# Shaping a minibinder against a Vibrio acetyltransferase

The target was N-alpha-acetyltransferase 60 from Vibrio: MYIQLASVGDLDAFFIHVQNQFDDNGMNGSPLFMPNNRGTARVNDSMRFNYEYGIGTCYSDIGWRRVWLAKDDHGKVMGDAVLKRDELETSSHRVWLGMGVARECRGCGVGTALLKTVIDYARRSSKIKWLDLEVLADNSSAIHLYQNQGFDIVCKLEDKYRIDGESISEYLMTKHVDDVFVDRAHQTK

The starting binder had 64 residues: MSIRFRGFDNPPEDSIEGLIYEALASAQLAKNRSSDPDEKARLEAILKALQRLLQEHVAERARR

The predicted pose of the binder on its target:
């Protein structure tokens, strides 16, 4: 298993992987993790445009996105992590985090490795000071993963969604990212 | 698993934000494919104008 920053050429594989996870939303032993009725979450053209544009930008550009992919020895995607810069310029020191691990790859440490990779990236950046995420309250394994890596729950919005007619709550979780003194030879931009 | 969804990642197809991102993606692709420096320069100007429009749109929405 190795983790790499995605290029535009990786996006087709990324979207196939994301759609496979969306197909599992609240089904096949997976909790609800997308705020969509079961069987309805789709990778659509808007999402494709957001990533096609966003991964080609500089951090200073509105719409900035970066994708990390965990791959097996055959290049098959096992999981992903995404950072998206806040689109509001006065909040550009904050990024939103999203992640997913393929169902067949659970329990192999893929999620922990991806999360550590993006936290390290943010710490080496001089520009990212907060990692933010939203997680559905029933996704306890994701919540535990984030808490183990130093994210805190900062609020609960009860009854935020009605999914298949059932009330679902949401947590907002945040992590402050301190700069790390890094040798200039290893500094990322 | 993990959370994948944020409202800004999947704007409705008819939204102003969604249309701007579609235009940004198309212009960036066209710029990357072009071998004509004059065409690249015009596409870069288009990208910058669209970026400013998106910034203004996002900022106006946040002031509500």
């Amino acid at each position: 298993m190795y983790i790499q920053l995605a290029s535009v050429g990786d996006l087709d594989a990324f979207f196939i992987h994301v759609q496979n996870q969306f197909d599992d939303n609240g089904m096949n032993g997976s909790p609800l993790f997308m705020p969509n009725n079961r069987g309805t979450a789709r990778v659509n053209d808007s999402m494709r445009f957001n990533y096609e544009y966003g991964i080609g930008t500089c951090y200073s550009d509105i719409g900035w996105r970066r994708v990390w992919l965990a791959k097996d020895d055959h290049g098959k995607v096992m999981g992903d992590a995404v950072l998206k810069r806040d689109e509001l310029e006065t909040s550009s020191h904050r990024v939103w985090l999203g992640m997913g691990v393929a169902r067949e790859c659970r329990g192999c440490g893929v999620g922990t490795a991806l999360l550590k990779t993006v936290i390290d990236y943010a710490r080496r950046s001089s520009k990212i000071k907060w990692l933010d995420l939203e997680v559905l309250a029933d996704n306890s394994s994701a919540i535990h993963l984030y808490q183990n890596q130093g994210f805190d729950i900062v609020c609960k919005l009860e009854d935020k969604y009605r999914i298949d007619g059932e009330s679902i709550s949401e947590y907002l979780m945040t992590k402050h990212v301190d700069d790390v003194f890094v040798d200039r030879a290893h500094q990322t931009k | 698993m993990s959370i994948r969804f944020r409202g800004f990642d999947n704007p409705p197809e008819d939204s102003i934000e969604g249309l701007i991102y579609e235009a940004l993606a198309s212009a960036q692709l066209a710029k990357n494919r072009s071998s004509d420096p004059d065409e690249k320069a015009r596409l870069e100007a288009i990208l910058k104008a669209l970026q400013r429009l998106l910034q203004e749109h996002v900022a106006e929405r946040a002031r509500r």

The binder's N-terminal loop reached across target strands bearing Asp80, Lys84, Met99 and Glu134. Its first helix lay against the target's Phe49 and Tyr53, and its second against the target's Ile62, Glu87 and Leu88.

All structures and binding outcomes here were computed, not measured. Each candidate carried substitutions in the template, the best binder so far, and was compared with it.

## Candidate 1

Changing leucine 54 to methionine in the second helix greatly reduced predicted binding. Both side chains packed on the target's Ile62, but the binder's distant Asp9 lost its salt bridge to target Lys84. Branched leucine may brace the helix better than flexible methionine, though the local contacts offered little explanation.

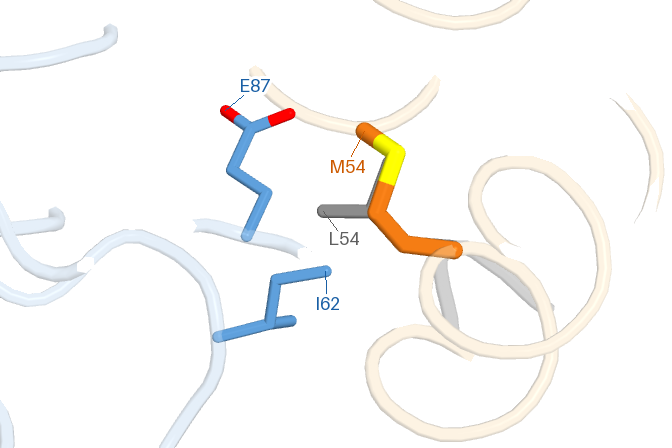
Leucine 54 to methionine near target Ile62 and Glu87, with the old side chain gray, the new one orange and target residues blue. Each close-up shows one of several predicted models, with close polar atoms joined by dashes; some don't hold up in repeat predictions, and the text doesn't count them.

## Candidate 2

Three loop substitutions, serine 2 to phenylalanine, arginine 4 to tyrosine and proline 11 to tyrosine, improved predicted binding. Where serine had only grazed the target, Phe2 packed on its Met99, Gly100 and Val101. Tyr4 kept much of arginine's packing and replaced the salt bridge to target Asp80 with a hydrogen bond, while Tyr11 added a hydrogen bond to target Glu87.

The rings plausibly filled the site better, though none could be credited alone. This became the template.

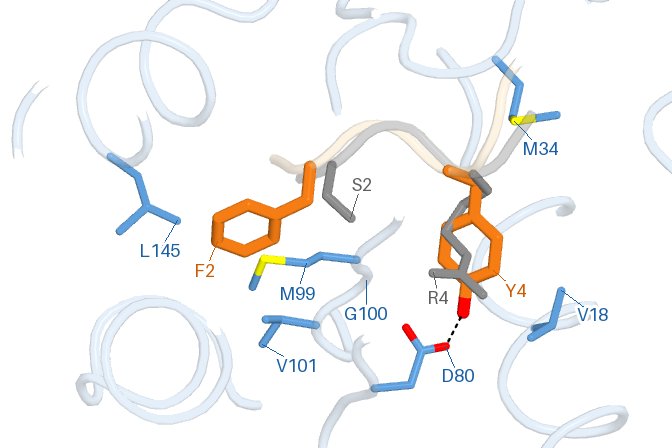
Serine 2 to phenylalanine and arginine 4 to tyrosine, with target Asp80, Met99, Gly100 and Val101.

## Candidate 3

With arginine 6 to glycine, aspartate 9 to asparagine and leucine 24 to isoleucine, the modelled interaction got much weaker. No reliable pose emerged, so the new contacts were unknown. In the template, the loop's Arg6 and Asp9 formed salt bridges with target Glu134 and Arg65, and the first helix's Leu24 packed on target Tyr53. Removing both charges may have unmoored the loop.

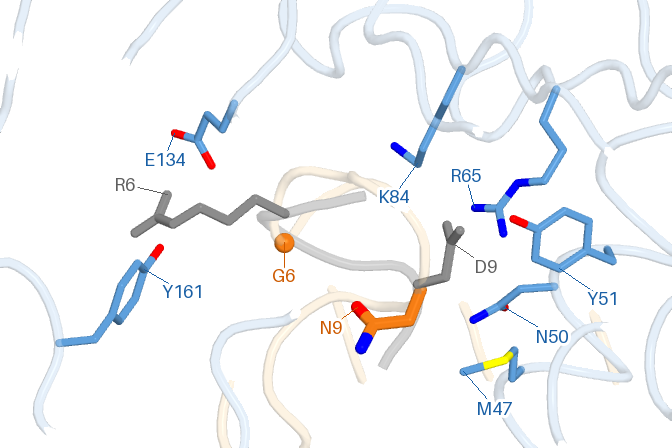
Arginine 6 to glycine and aspartate 9 to asparagine, with target Arg65, Lys84 and Glu134.

## Candidate 4

Predicted binding was sharply reduced by leucine 24 to methionine, alanine 25 to glycine and alanine 62 to valine. Met24 and Val62 kept their predecessors' partners, target Tyr53 and Leu88, but Gly25 gave up most of alanine's packing on target Phe49. Glycine also tends to destabilize helices, making it a suspect, although it was never tested alone.

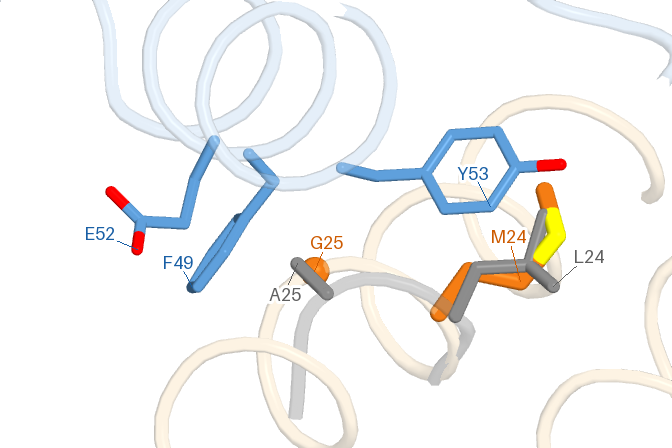
Leucine 24 to methionine and alanine 25 to glycine, with target Phe49, Glu52 and Tyr53.

## Candidate 5

Taking phenylalanine 2 to tryptophan left predicted binding essentially unchanged. The larger ring still packed on the target's Met99 and Gly100 but no longer on Val101. The loop's tip apparently had room for extra bulk without profiting from it, and Phe2 stayed.

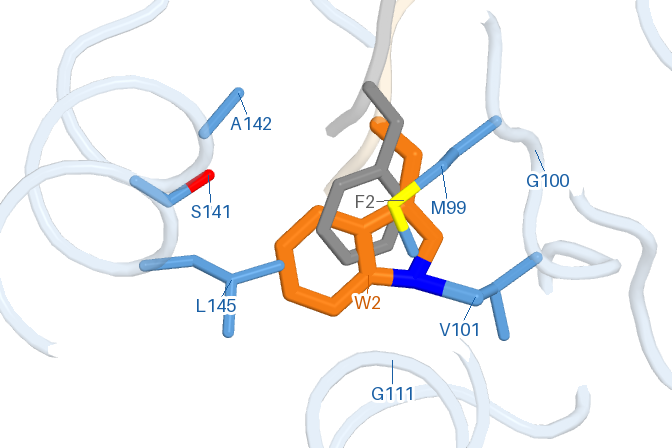
Phenylalanine 2 to tryptophan, with target Met99, Gly100 and Val101.

## Candidate 6

Combining leucine 24 to methionine, glutamine 51 to glutamate and leucine 54 to alanine made the modelled interaction far weaker. The pose was too uncertain to read. The original helix residues had engaged the target's Tyr53 and Ile62, with binder Gln51 also touching target Asp61. Glutamate might repel that aspartate, and alanine offers less packing surface than leucine, but both explanations were conjecture.

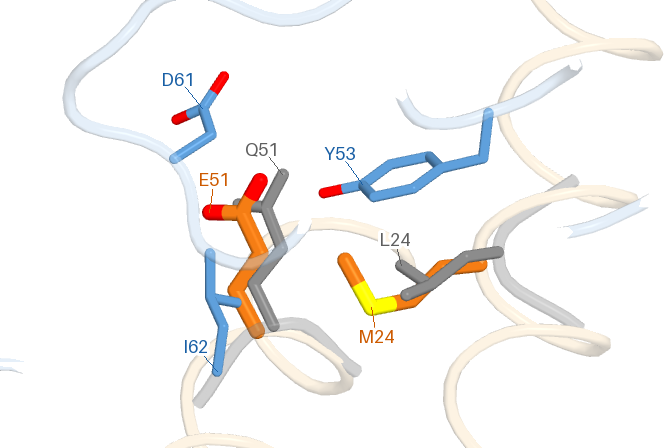
Glutamine 51 to glutamate and leucine 24 to methionine, laid onto the template's pose near target Tyr53, Asp61 and Ile62.

## Candidate 7

After tyrosine 4 to lysine, predicted binding was about the same. Tyrosine had packed among the target's Val18, Met34 and Met99 and hydrogen-bonded to Asp80, whereas lysine formed a salt bridge with target Glu134. The charge pair may have compensated for the lost packing. The template kept Tyr4.

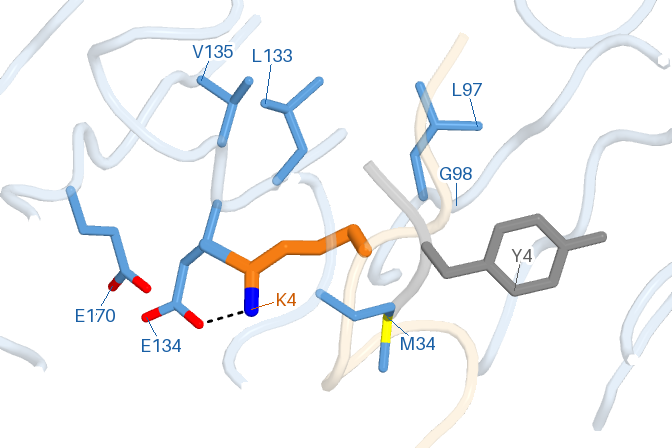
Tyrosine 4 to lysine, with target Met34, Leu97 and Glu134.

## Candidate 8

Shortening glutamate 13 to aspartate strengthened the modelled interaction. Glutamate had packed on the target's Asp45 and hydrogen-bonded to its backbone. Aspartate did the same, adding hydrogen bonds to target Asn44 and the Ser46 backbone.

The shorter side chain seemed to suit the start of this target helix, where exposed backbone amides can welcome a carboxylate, despite the like charge on Asp45. Asp13 joined the template.

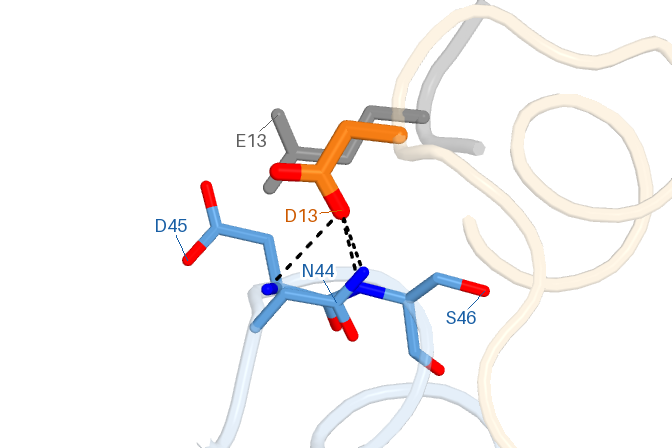
Glutamate 13 to aspartate, with target Asn44, Asp45 and Ser46.

## Candidate 9

Isoleucine 3 to glycine made no appreciable difference to predicted binding. Packing on the target's Phe33 disappeared, but Gly3 formed a backbone hydrogen bond with target Met99. This loop position could apparently contribute through its main chain alone. The template retained Ile3.

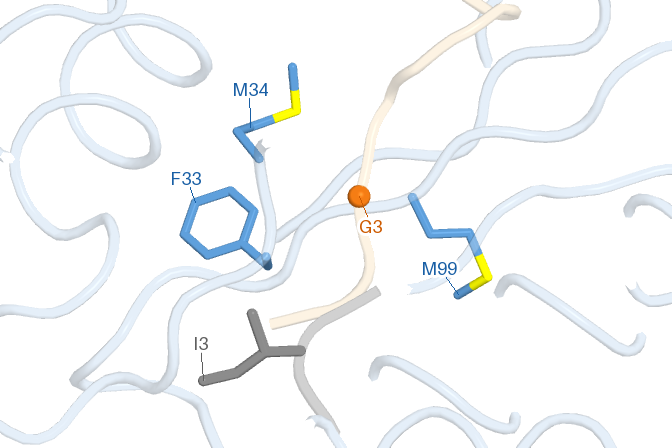
Isoleucine 3 to glycine, with the old binder laid onto the new pose near target Phe33, Met34 and Met99.

## Candidate 10

The pairing of arginine 6 to tyrosine and aspartate 9 to glutamine reduced predicted binding. Arg6 had formed a salt bridge with the target's Asp80 in this template, and Asp9 had paired with target Arg65 and Lys84. Tyr6 instead packed on target Trp96, while Gln9 only brushed target Asn50. As in candidate 3, neutral residues seemed poor replacements among these charged partners.

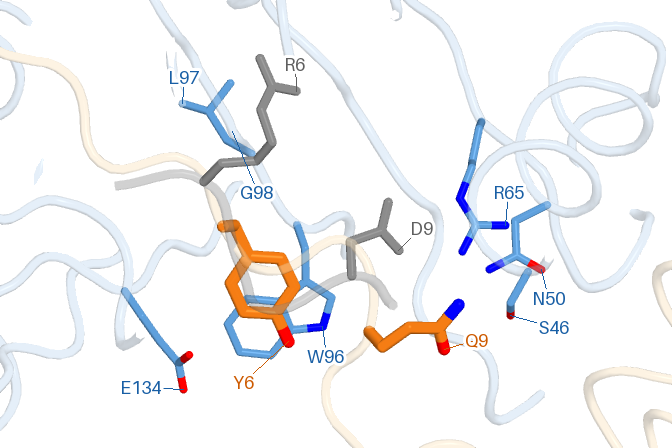
Arginine 6 to tyrosine and aspartate 9 to glutamine, with target Asn50, Arg65 and Trp96.

## Candidate 11

The modelled interaction got much weaker with tyrosine 4 to methionine, phenylalanine 5 to tyrosine and tyrosine 11 to serine. Met4 largely withdrew from the target's Met99 and Gly100. Tyr5 traded packing on target Met34 and Pro35 for hydrogen bonds to Glu134 and Glu170. Ser11 made no lasting contact, whereas tyrosine had linked target Asn44, Ser46 and Glu87. Together, these losses probably outweighed the new bonds.

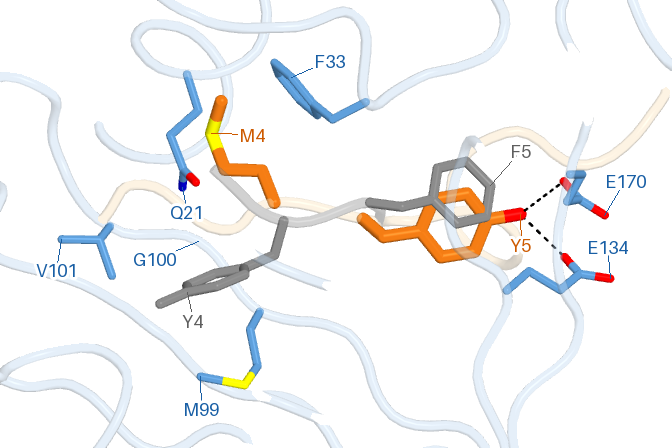
Tyrosine 4 to methionine and phenylalanine 5 to tyrosine, with target Met99, Gly100, Glu134 and Glu170.

## Candidate 12

Phenylalanine 2 to tryptophan, together with leucine 54 to tyrosine, greatly reduced predicted binding. The ring at position 2 moved from the target's Ser141, Ala142 and Leu145 to its Pro31, Val101 and Arg106. Tyr54 still packed on target Ile62 and gained a hydrogen bond to Glu87, while binder Tyr21 lost its own bond to that glutamate. Since Trp2 had been tolerated on an earlier template, position 54 was the likelier cause.

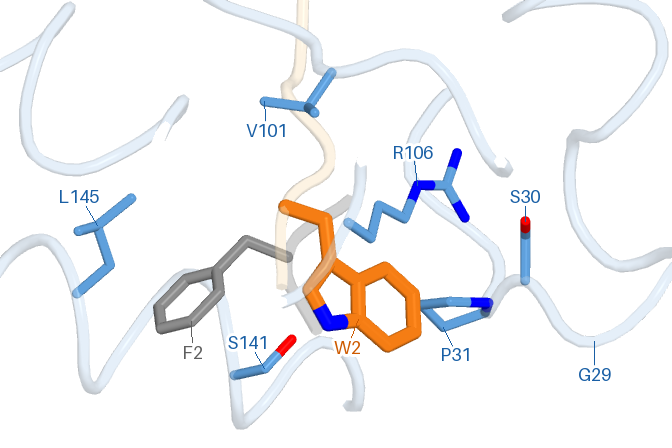
Phenylalanine 2 to tryptophan, with target Pro31, Val101, Arg106 and Leu145.

## Candidate 13

Phenylalanine 2 to isoleucine, arginine 6 to lysine and glutamine 51 to leucine left the modelled interaction far weaker. The binder shifted, and position 2 moved from the target's Ala142 and Leu145 toward its Gln21 and Phe33. Lys6 paired with target Glu134 rather than Asp80. Leu51 packed on target Tyr53 but could not supply glutamine's hydrogen bond. With so much rearranged, no single cause stood out.

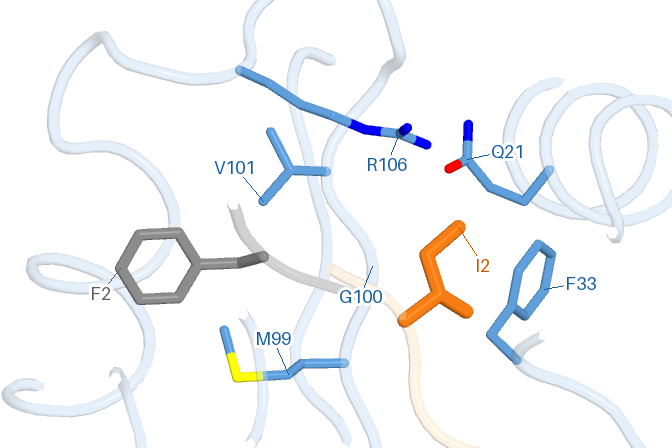
Phenylalanine 2 to isoleucine, with the old binder laid onto the new pose near target Gln21, Phe33 and Gly100.

## Candidate 14

Predicted binding was heavily reduced by tyrosine 4 to histidine plus glutamine 55 to leucine. His4 packed on the target's Met34 instead of Met99 and Gly100. In the second helix, Gln55 had rested on target Ile62 and Glu89, but leucine scarcely reached Ile62. A polar side chain may suit that partly acidic patch better, although either substitution could have been responsible.

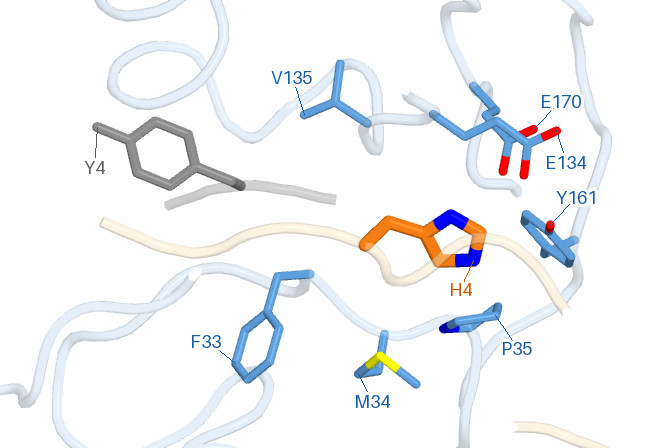
Tyrosine 4 to histidine, with the old binder laid onto the new pose near target Phe33, Met34 and Pro35.

## Candidate 15

On its own, tyrosine 11 to lysine made the modelled interaction much weaker. Lysine formed a salt bridge with the target's Glu87 but came close to the like charge of target Lys84. Tyrosine's packing on Glu87 and its backbone bonds to target Asn44 and Ser46 vanished, as did binder Asp13's hold on Asn44. The ring may have been positioning this whole stretch of loop.

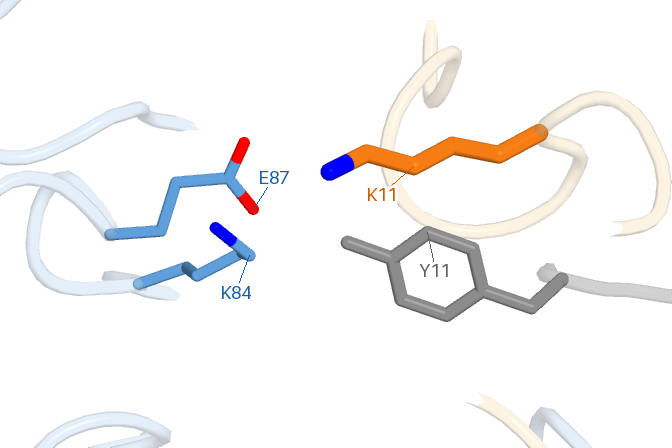
Tyrosine 11 to lysine, with the old binder laid onto the new pose near target Lys84 and Glu87.

## Candidate 16

Glutamate 22 to lysine and leucine 29 to arginine, both in the first helix, improved predicted binding. Lys22 packed on the target's Phe49 as glutamate had. Leucine had found no consistent partner, whereas Arg29 formed a salt bridge with target Glu52. That bridge was a plausible source of the gain, though the substitutions were not separated. Both entered the template.

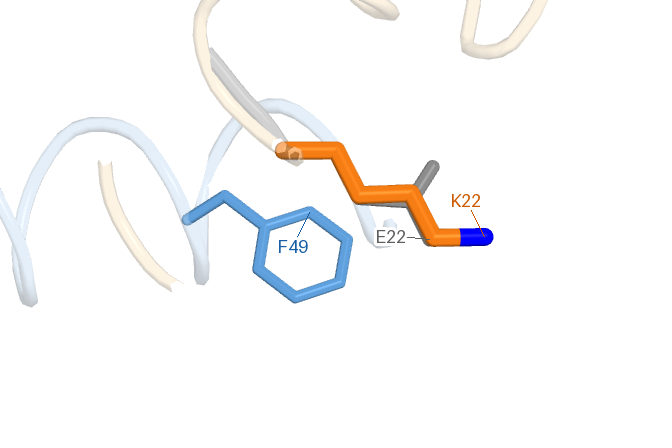
Glutamate 22 to lysine beside target Phe49.

## Candidate 17

With aspartate 13 to tyrosine, predicted binding was drastically reduced. The ring packed on the target's Asp45, but the hydrogen bonds to target Asn44 and the Asp45 and Ser46 backbone were gone. Relieving the charge repulsion apparently mattered less than having a compact hydrogen-bond acceptor here.

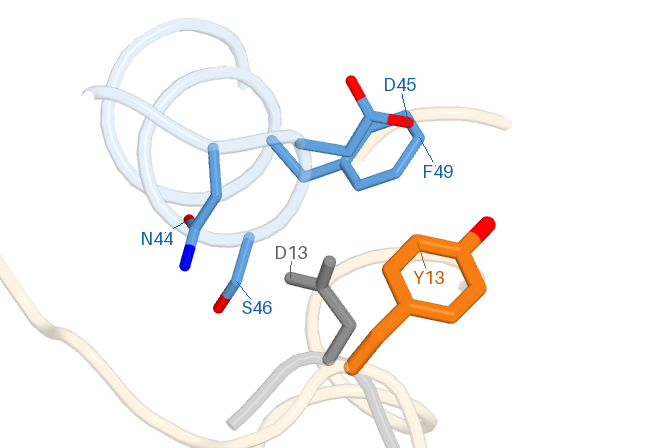
Aspartate 13 to tyrosine, with target Asn44, Asp45 and Ser46.

## Candidate 18

Isoleucine 3 to valine and glutamine 55 to glutamate left predicted binding effectively unchanged. Val3 kept the backbone bond to the target's Met99, packing on Phe33 and Val135 instead of Ala142 and Tyr146. Glu55 still rested on target Ile62, despite the like charge of nearby Glu89. Preserving those contacts may have been enough. Neither substitution was kept.

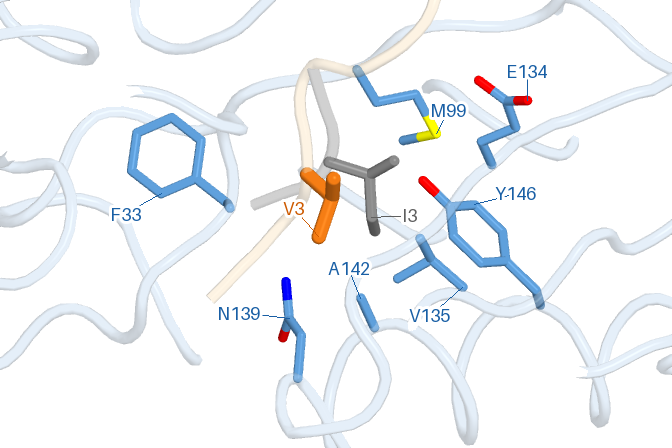
Isoleucine 3 to valine, with target Phe33, Met99, Val135 and Ala142.

## The final design

Candidate 16 was the best overall, with a confidently modelled interface and much better predicted binding than the starting binder. It carried the substitutions from candidates 2, 8 and 16.

Its sequence was: MFIYFRGFDNYPDDSIEGLIYKALASAQRAKNRSSDPDEKARLEAILKALQRLLQEHVAERARR

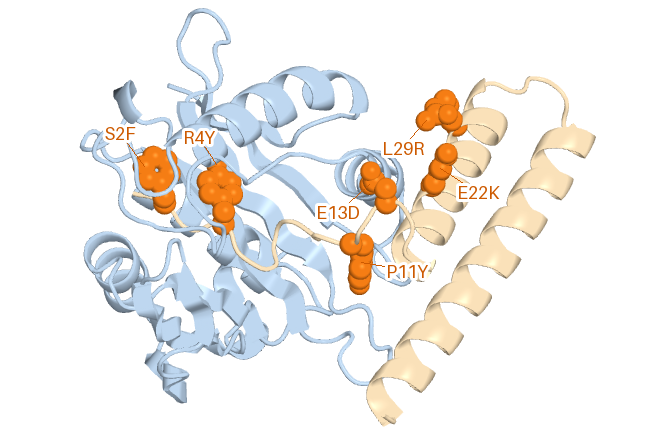
The final complex, with the target pale blue, the binder pale orange and side chains that differ from the start as orange spheres.

## What this target wants from a binder

In the binder's loop, the predictions favored aromatic residues at positions 2, 4 and 11, introduced together. Position 2 tolerated tryptophan, position 4 tolerated lysine, and position 3 seemed to need little beyond its backbone. Phe5 and Phe8 supplied further packing. The clearest single-position preferences were tyrosine over lysine at 11, facing target Glu87, and aspartate over glutamate or tyrosine at 13, against target residues 44 to 46. Arg6 and Asp9 complemented the target's charges, and replacing both with neutral residues was disfavored.

On the binder's helices, the predictions favored keeping Tyr21, Leu24, Ala25 and Gln51 around the target's Phe49 and Tyr53, and adding Lys22 with Arg29 to reach target Glu52. Leucine was preferred at 54, against target Ile62, where even methionine sharply weakened the modelled interaction. Glycine at 25 and leucine at 51 or 55 also looked worth avoiding, though each was tried only alongside other substitutions.